# Substitutions in a nanobody against a Leptospira helix-turn-helix protein

The target was a DNA-binding helix-turn-helix protein from Leptospira. Its site was a largely helical surface mixing hydrophobic, polar and charged side chains.

Target sequence: MLEGIDLEKVKTKLNHFLDSKGFIDEELRLPDFATDVGLTTHQASYYLNRYLNMSFTDFLQFHRINEVKNMIRINANFNLLNIALECGFNSPSSFHRACIKFTGKSPRDLKKDIFSNESSSNTIPQKPKTQSDSFKDVDS

Starting nanobody: QLQLVESGGGLVQAGGSMRLSCAASRNVVFYDTGWHRQAPGKQRELVAKIEFIREYYADSVKGRFTISRDNTKNTVYLQMNSLKVEDTAVYYCAARLSGDRLIYWGQGTQVTVSS

Computed backbone of the complex, before any changes:
Amino acid sequence: MLEGIDLEKVKTKLNHFLDSKGFIDEELRLPDFATDVGLTTHQASYYLNRYLNMSFTDFLQFHRINEVKNMIRINANFNLLNIALECGFNSPSSFHRACIKFTGKSPRDLKKDIFSNESSSNTIPQKPKTQSDSFKDVDS
Amino acid sequence: QLQLVESGGGLVQAGGSMRLSCAASRNVVFYDTGWHRQAPGKQRELVAKIEFIREYYADSVKGRFTISRDNTKNTVYLQMNSLKVEDTAVYYCAARLSGDRLIYWGQGTQVTVSS
Repeated sequence: MLEGIDLEKVKTKLNHFLDSKGFIDEELRLPDFATDVGLTTHQASYYLNRYLNMSFTDFLQFHRINEVKNMIRINANFNLLNIALECGFNSPSSFHRACIKFTGKSPRDLKKDIFSNESSSNTIPQKPKTQSDSFKDVDS
Repeated sequence: QLQLVESGGGLVQAGGSMRLSCAASRNVVFYDTGWHRQAPGKQRELVAKIEFIREYYADSVKGRFTISRDNTKNTVYLQMNSLKVEDTAVYYCAARLSGDRLIYWGQGTQVTVSS
């Protein structure tokens, strides 16, 4: 229940949390996240589940995996476990599970695809594109 | 394999409203999702997208169109208000995993705005 809560203020604080990469802190717990977004622990759990349809664990792991992808592109010479640690994963098994869950690939296969400019064809045809694909800006 | 199916298109008078739906074959909360459109003789252009919680709109539709997602129904919506003749196009749903190069496309739905 989020009665009396300014949801636009929560969204603003959540955007700030994401921009500052608050999710790479491996010690981050739900109460800490709740404080960062101006909610109680119960309210933060409700917000994630009600508005984002995800658990706190899935929320963290999703963003951590996206940061792993970014670091692979920037720091190709670092091994995957070191990148995962920098992104807030604290075990190889949790990193491996999250990587499969959120990319469909093992960590090794993900790194291979990023470097080989993977163009795995699904059967869905591509539409004609302008110079910048609509999704290109998401990698900022 | 993600499949996307658009619906809700049709004929509408200028100034009217219409809501497009994009049904996904599985949960897309972790996908960047959006709508593109292509008018006859023009290039495809982005209309709106959601990247996690962040919504982006083309300047031509800001204030008139709203993108939303219902994660319990695996459905992405485009609410189109104050429609103009220049909004006439085939509208396509698109999705990709964040940072992935592969984009899944729907088959498109026609929107025709008459004056």

All structures came from models, and all binding effects were predicted from them rather than measured. Numbering is sequential along each chain, following no antibody scheme.

In the starting design, the first running best, binder Phe30 (CDR1) and Phe52 (CDR2) shared a hydrophobic patch around target Met54 and Phe62. CDR3 reached target Lys69 and, near the C-terminus, Phe135. Every substitution was made in the binder.

## p.Phe30Asn, p.Arg96Leu and p.Gly99Arg

Once p.Phe30Asn, p.Arg96Leu and p.Gly99Arg were introduced, the binder was predicted to bind far more loosely. No reliable pose emerged. Small, polar asparagine probably could not replace the ring lying against target Met54, Phe62 and Phe102, although its effect was not isolated.

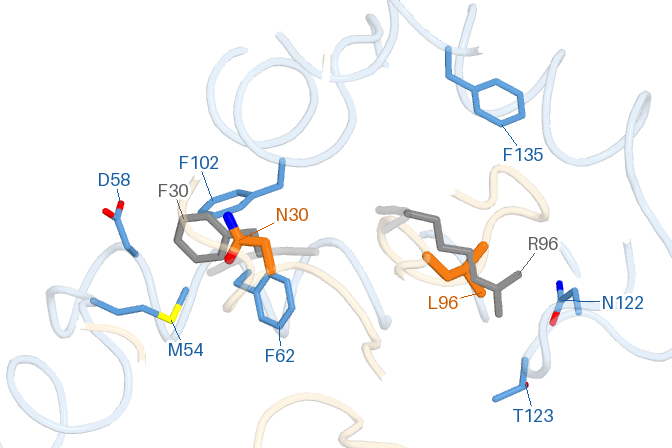
Sites of p.Phe30Asn and p.Arg96Leu, with old side chains gray, new ones orange, and target residues, including Phe62 and Phe135, blue. The close-ups each come from a single predicted structure, whose polar contacts are dashed; the text follows the consensus of the predictions, so the two can differ.

## p.Gly34Ser, p.Arg54Gln and p.Arg96Leu

The predicted outcome for p.Gly34Ser, p.Arg54Gln and p.Arg96Leu, compared with the running best, was a large loss. The mutant could not be placed with confidence. Binder Arg54 had hydrogen-bonded to target Asn15 and formed a salt bridge with Asp19. Glutamine lacks the charge for that bridge, which may have contributed.

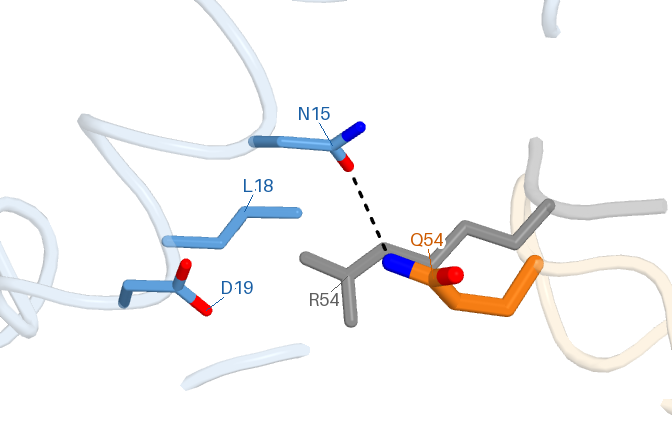
p.Arg54Gln beside target Asn15, Leu18 and Asp19.

## p.Asp32Pro and p.Ile53Val

For p.Asp32Pro with p.Ile53Val versus the running best, the predicted advantage lay heavily with the running best. The pose was uncertain. Proline may have distorted CDR1 near target Phe135, while valine offered less surface to target Leu14 and Asn15.

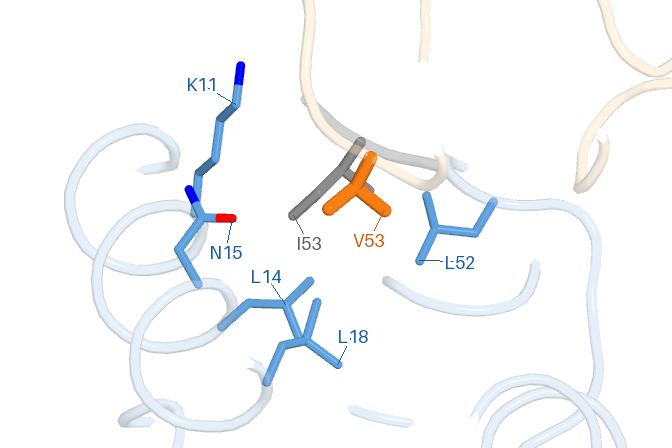
p.Ile53Val, laid onto the earlier pose, with target Leu14 and Asn15.

## p.Thr33Tyr, p.Arg101Asn and p.Ile103His

Modeling suggested that, upon p.Thr33Tyr, p.Arg101Asn and p.Ile103His, the binder lost much of its affinity. No dependable complex was obtained. Shortening residue 101 may have broken its hydrogen bond to target Asn117, and both other substitutions altered neighbours of target Phe135.

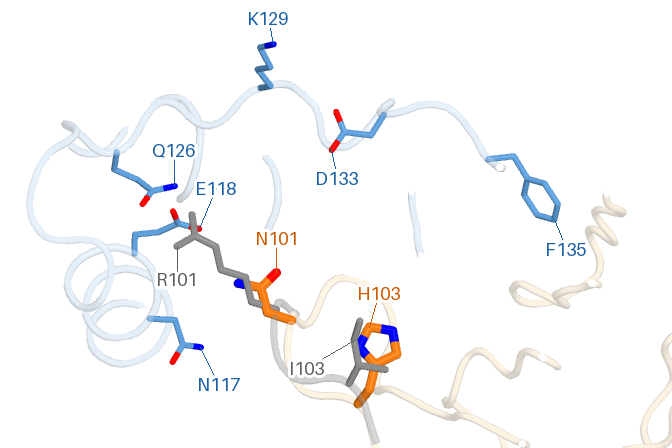
p.Arg101Asn and p.Ile103His with target Asn117 and Phe135.

## p.Gly34Pro and p.Ile53Leu

The mutant carrying p.Gly34Pro and p.Ile53Leu lost considerable predicted affinity. Its placement was unresolved. Binder Gly34 had only grazed target Phe135, so proline may have acted through backbone strain. Leucine also changed the branching of the side chain that had met target Leu14.

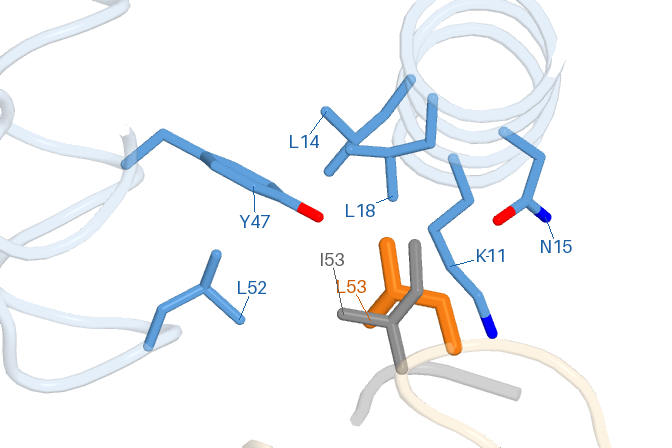
p.Ile53Leu with target Lys11, Leu14 and Asn15.

## p.Thr33Met and p.Glu51Thr

With p.Thr33Met and p.Glu51Thr in place, modelled binding was far looser. No convincing pose was found. Binder Thr33 had scarcely reached target Phe135 and binder Glu51 had no stable partner, so the contacts did not explain the loss.

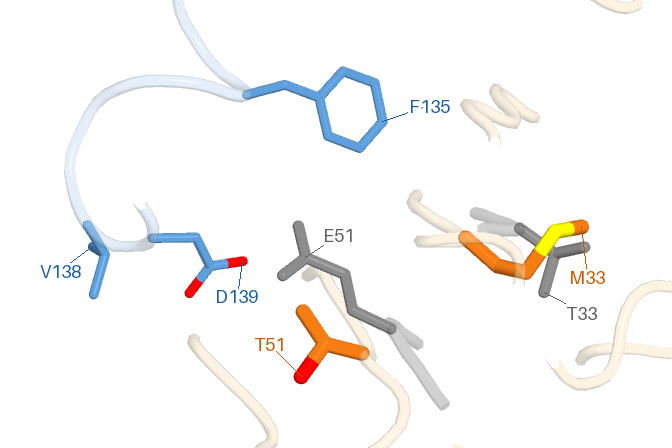
p.Glu51Thr and p.Thr33Met with target Phe135, Val138 and Asp139.

## p.Lys49Arg and p.Arg96Ile

The computed outcome for p.Lys49Arg and p.Arg96Ile, relative to the running best, was a loss. The binder shifted, and position 49 remained marginal to the interface. Isoleucine did not retain the longer arginine's packing against target Phe135, a possible cause.

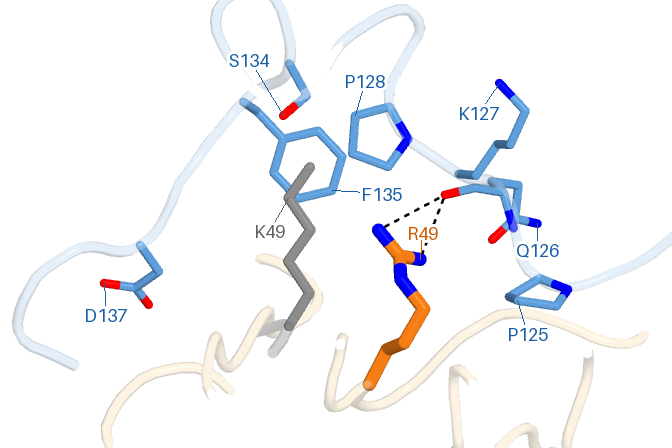
p.Lys49Arg with target Ser134 and Phe135.

## p.Leu97Glu

For p.Leu97Glu versus the running best, the predicted advantage went to the mutant, which was carried forward. Leucine had rested against target Thr103, whereas glutamate only brushed Lys69, Phe102 and Thr103. The pose moved, and binder Phe52 lost its packing with target Phe62. Attraction to the positive lysine may have helped, but no salt bridge was evident at this stage.

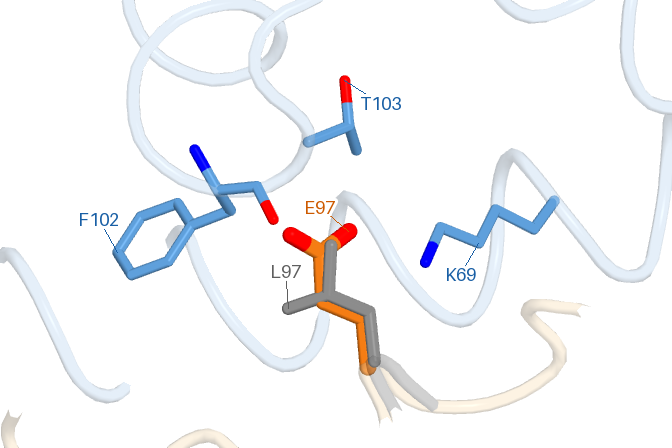
p.Leu97Glu with target Lys69, Phe102 and Thr103.

## p.Phe52Ser

Modeling indicated that, upon p.Phe52Ser, affinity fell sharply. The mutant had no trustworthy pose. The ring had sat among target Leu18, Leu52, Met54, Phe59 and His63, a mostly hydrophobic pocket that serine is too small and polar to fill. This lone substitution suggested that binder Phe52 was an anchor.

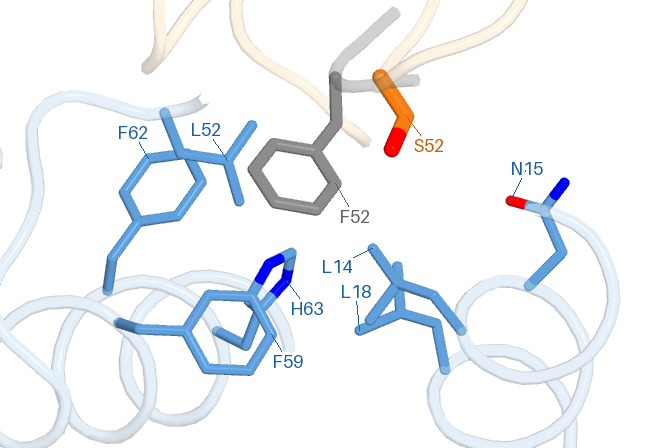
p.Phe52Ser with target Leu18, Leu52, Phe59 and His63.

## p.Asn27Leu and p.Glu97Lys

The mutant with p.Asn27Leu and p.Glu97Lys lost much of its computed affinity. Its orientation was uncertain. Leucine's side chain cannot reproduce a hydrogen bond to the backbone of target Asn53, and the new lysine may have been repelled by target Lys69.

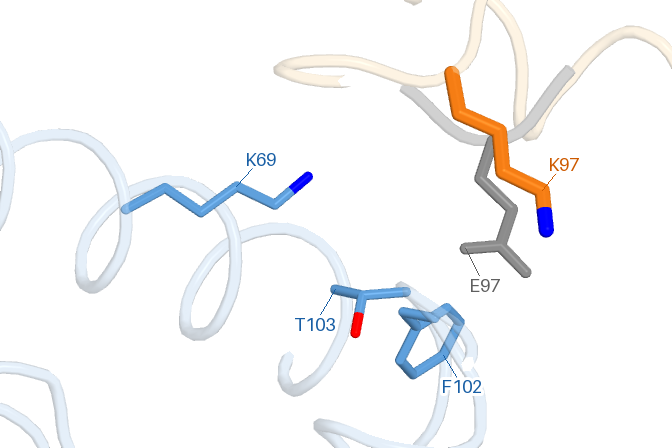
p.Glu97Lys with target Lys69, Phe102 and Thr103.

## p.Ile53Val and p.Glu97Leu

Once p.Ile53Val and p.Glu97Leu were made, the binder was expected to bind far more weakly. In a shifted pose, valine still met target Lys11 and Leu14, but lacked isoleucine's packing with Asn15 and backbone hydrogen bond to Lys11. Binder His36 also lost its hydrogen bond to target Ser134. Because p.Glu97Leu undid the earlier gain, valine's share was unclear.

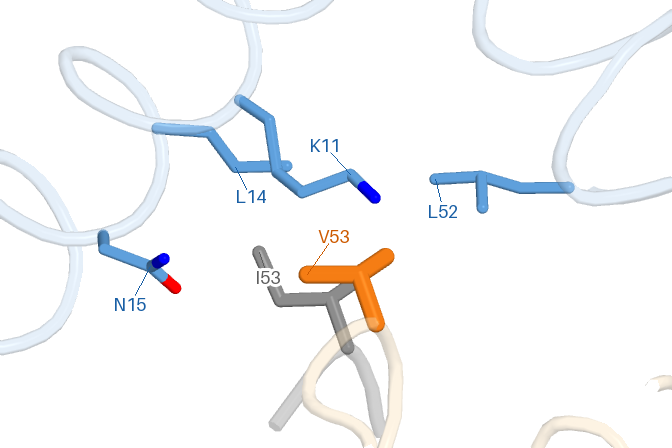
p.Ile53Val with target Lys11, Leu14 and Asn15.

## p.Asp32Pro

Against the running best, the predicted result of p.Asp32Pro alone was a large loss. Aspartate had lain against target Phe135, and the mutant could not be reliably positioned. Proline restricts the backbone and removes an amide hydrogen, so it plausibly deformed CDR1.

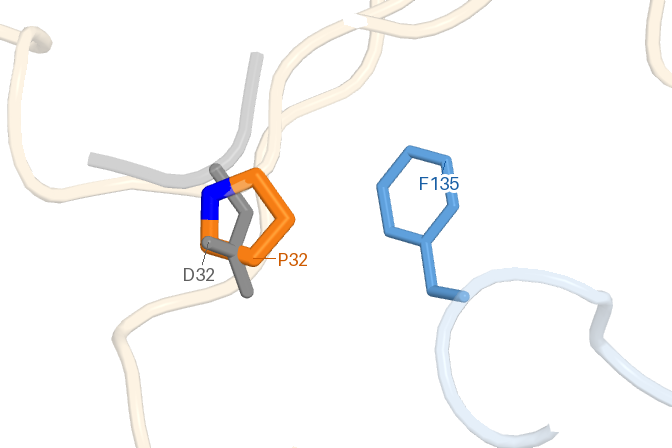
p.Asp32Pro with target Phe135.

## p.Ala94Trp, p.Arg96Tyr and p.Arg101Tyr

Comparing p.Ala94Trp, p.Arg96Tyr and p.Arg101Tyr with the running best, the predictions strongly favored the latter. No clear pose remained. The arginines had hydrogen-bonded to target Ser120 and the backbones of Phe135 and Asn117. The aromatic rings may have disrupted these bonds or crowded CDR3.

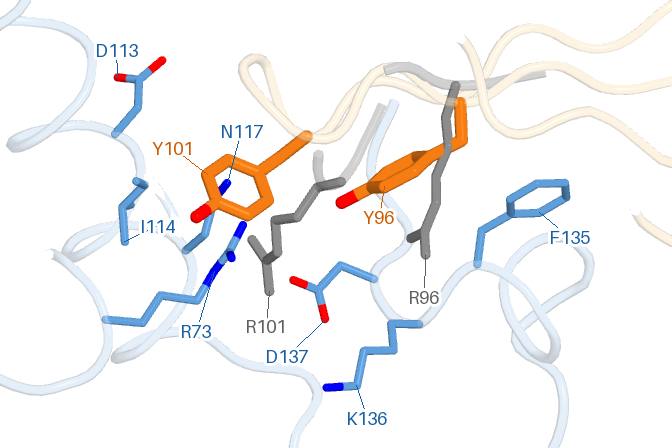
p.Arg101Tyr and p.Arg96Tyr, laid onto the earlier pose, with target Asn117 and Phe135.

## p.Phe30Trp and p.Glu51Asp

Modeling suggested that p.Phe30Trp with p.Glu51Asp greatly reduced affinity. The complex was poorly defined. Tryptophan may have been too bulky for the space by target Met54, Phe62 and Phe102. Binder Glu51 had no lasting target contact, though shortening it could have acted indirectly.

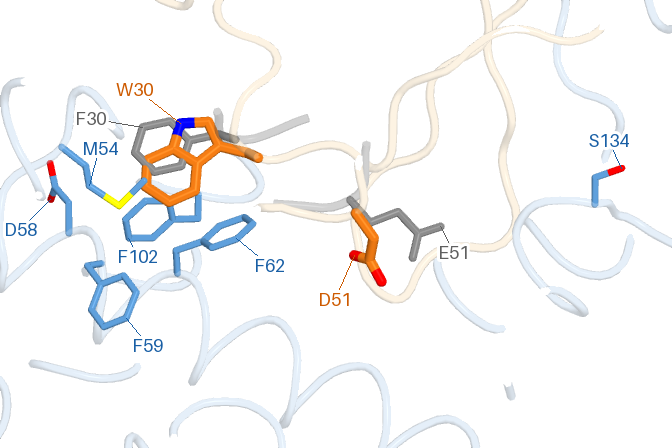
p.Phe30Trp and p.Glu51Asp with target Met54, Phe62 and Phe102.

## p.Thr33Ile and p.Arg96Trp

The mutant bearing p.Thr33Ile and p.Arg96Trp lost predicted affinity. Arginine had packed against target Phe135 and hydrogen-bonded to its backbone, but neither new residue engaged the target steadily. As the pose moved, binder His36 and Ala94 also lost contacts in that region, which may have added to the cost.

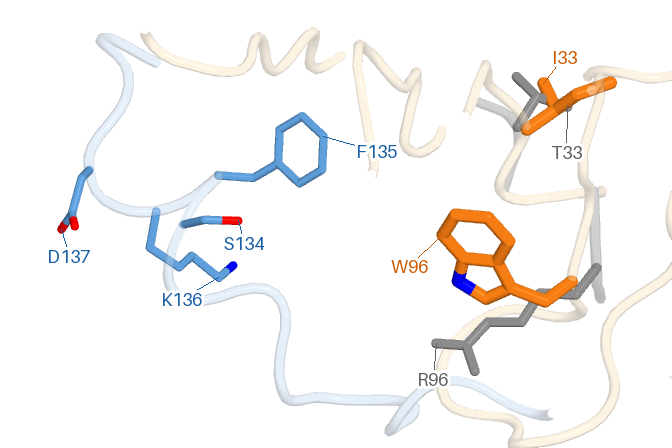
p.Arg96Trp and p.Thr33Ile with target Ser134 and Phe135.

## p.Phe30Tyr and p.Ser98Gln

Once p.Phe30Tyr and p.Ser98Gln were introduced, the binder was predicted to bind more tightly and became the running best. Tyrosine preserved the ring contacts with target Met54, Phe62 and Phe102. Glutamine kept the backbone hydrogen bond to target Lys69, and its longer side chain reached Asn66. The pose shifted, binder His36 lost its bond to target Ser134, and binder Glu97 now formed a salt bridge with target Lys69. The added contacts may explain the gain, but neither substitution was tested alone.

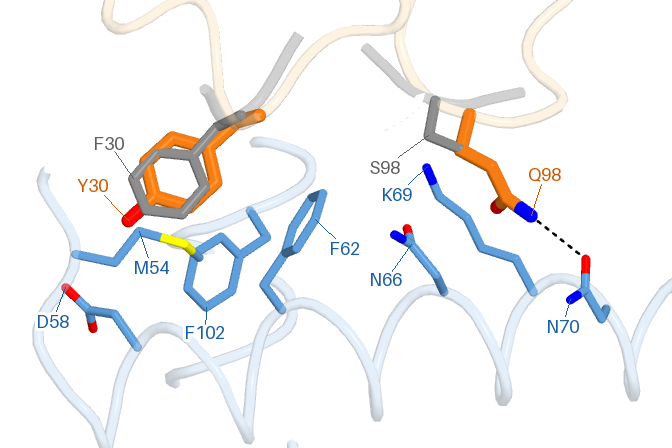
p.Phe30Tyr and p.Ser98Gln with target Phe62, Asn66 and Lys69.

## p.Glu97Leu, p.Gly99Asn and p.Ile103Val

The predicted outcome for p.Glu97Leu, p.Gly99Asn and p.Ile103Val, compared with the running best, was a gain, and all three were kept. Asparagine retained glycine's backbone hydrogen bond to target Arg73 and added packing against it. With another shift in pose, binder Gln98 gained a hydrogen bond to the backbone of target Asn66. These additions may have outweighed losing the salt bridge at position 97 and the contacts of binder Ile103 with target Ser132 and Phe135. Individual contributions were not separated.

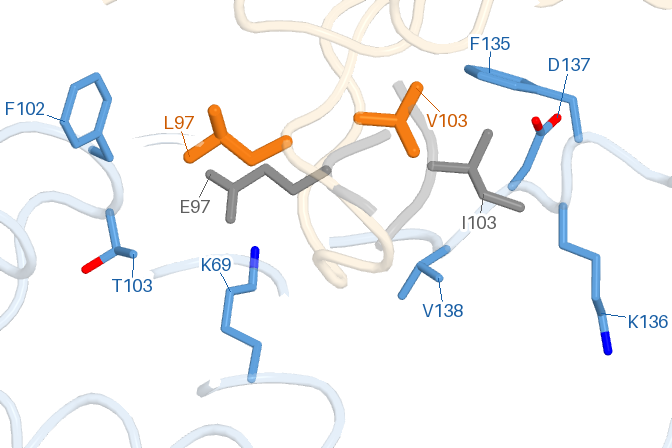
p.Ile103Val and p.Glu97Leu with target Lys69, Thr103 and Phe135.

## The final design and the target's preferences

The last mutant was the overall best, with predicted binding far better than at the start and a confidently modelled interface. It carried p.Phe30Tyr, p.Ser98Gln, p.Gly99Asn and p.Ile103Val, with position 97 restored to leucine.

Final nanobody: QLQLVESGGGLVQAGGSMRLSCAASRNVVYYDTGWHRQAPGKQRELVAKIEFIREYYADSVKGRFTISRDNTKNTVYLQMNSLKVEDTAVYYCAARLQNDRLVYWGQGTQVTVSS

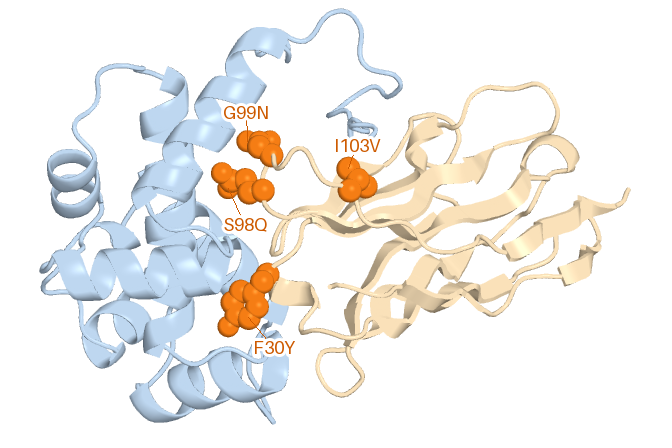
The final complex, with the target pale blue, the binder pale orange and side chains differing from the start as orange spheres.

The predictions favored an aromatic core against the target's hydrophobic helical patch: phenylalanine at binder position 52, and tyrosine or phenylalanine at 30. Beside it, the favored designs kept Ile53 against target Leu14, positive Arg54 opposite target Asp19, and Asn27 by target Asn53. In CDR3, they gained amide side chains at 98 and 99, facing target Asn66, Asn70 and Arg73. The preference at binder position 97 appeared to depend on context, and packing against target Phe135 was absent from the final interface.

The predictions argued most directly against serine at binder position 52 and proline at 32. Combined substitutions also counted, less certainly, against asparagine or tryptophan at 30, valine or leucine at 53, an uncharged residue at 54, lysine at 97, and replacing the arginines at 96 and 101.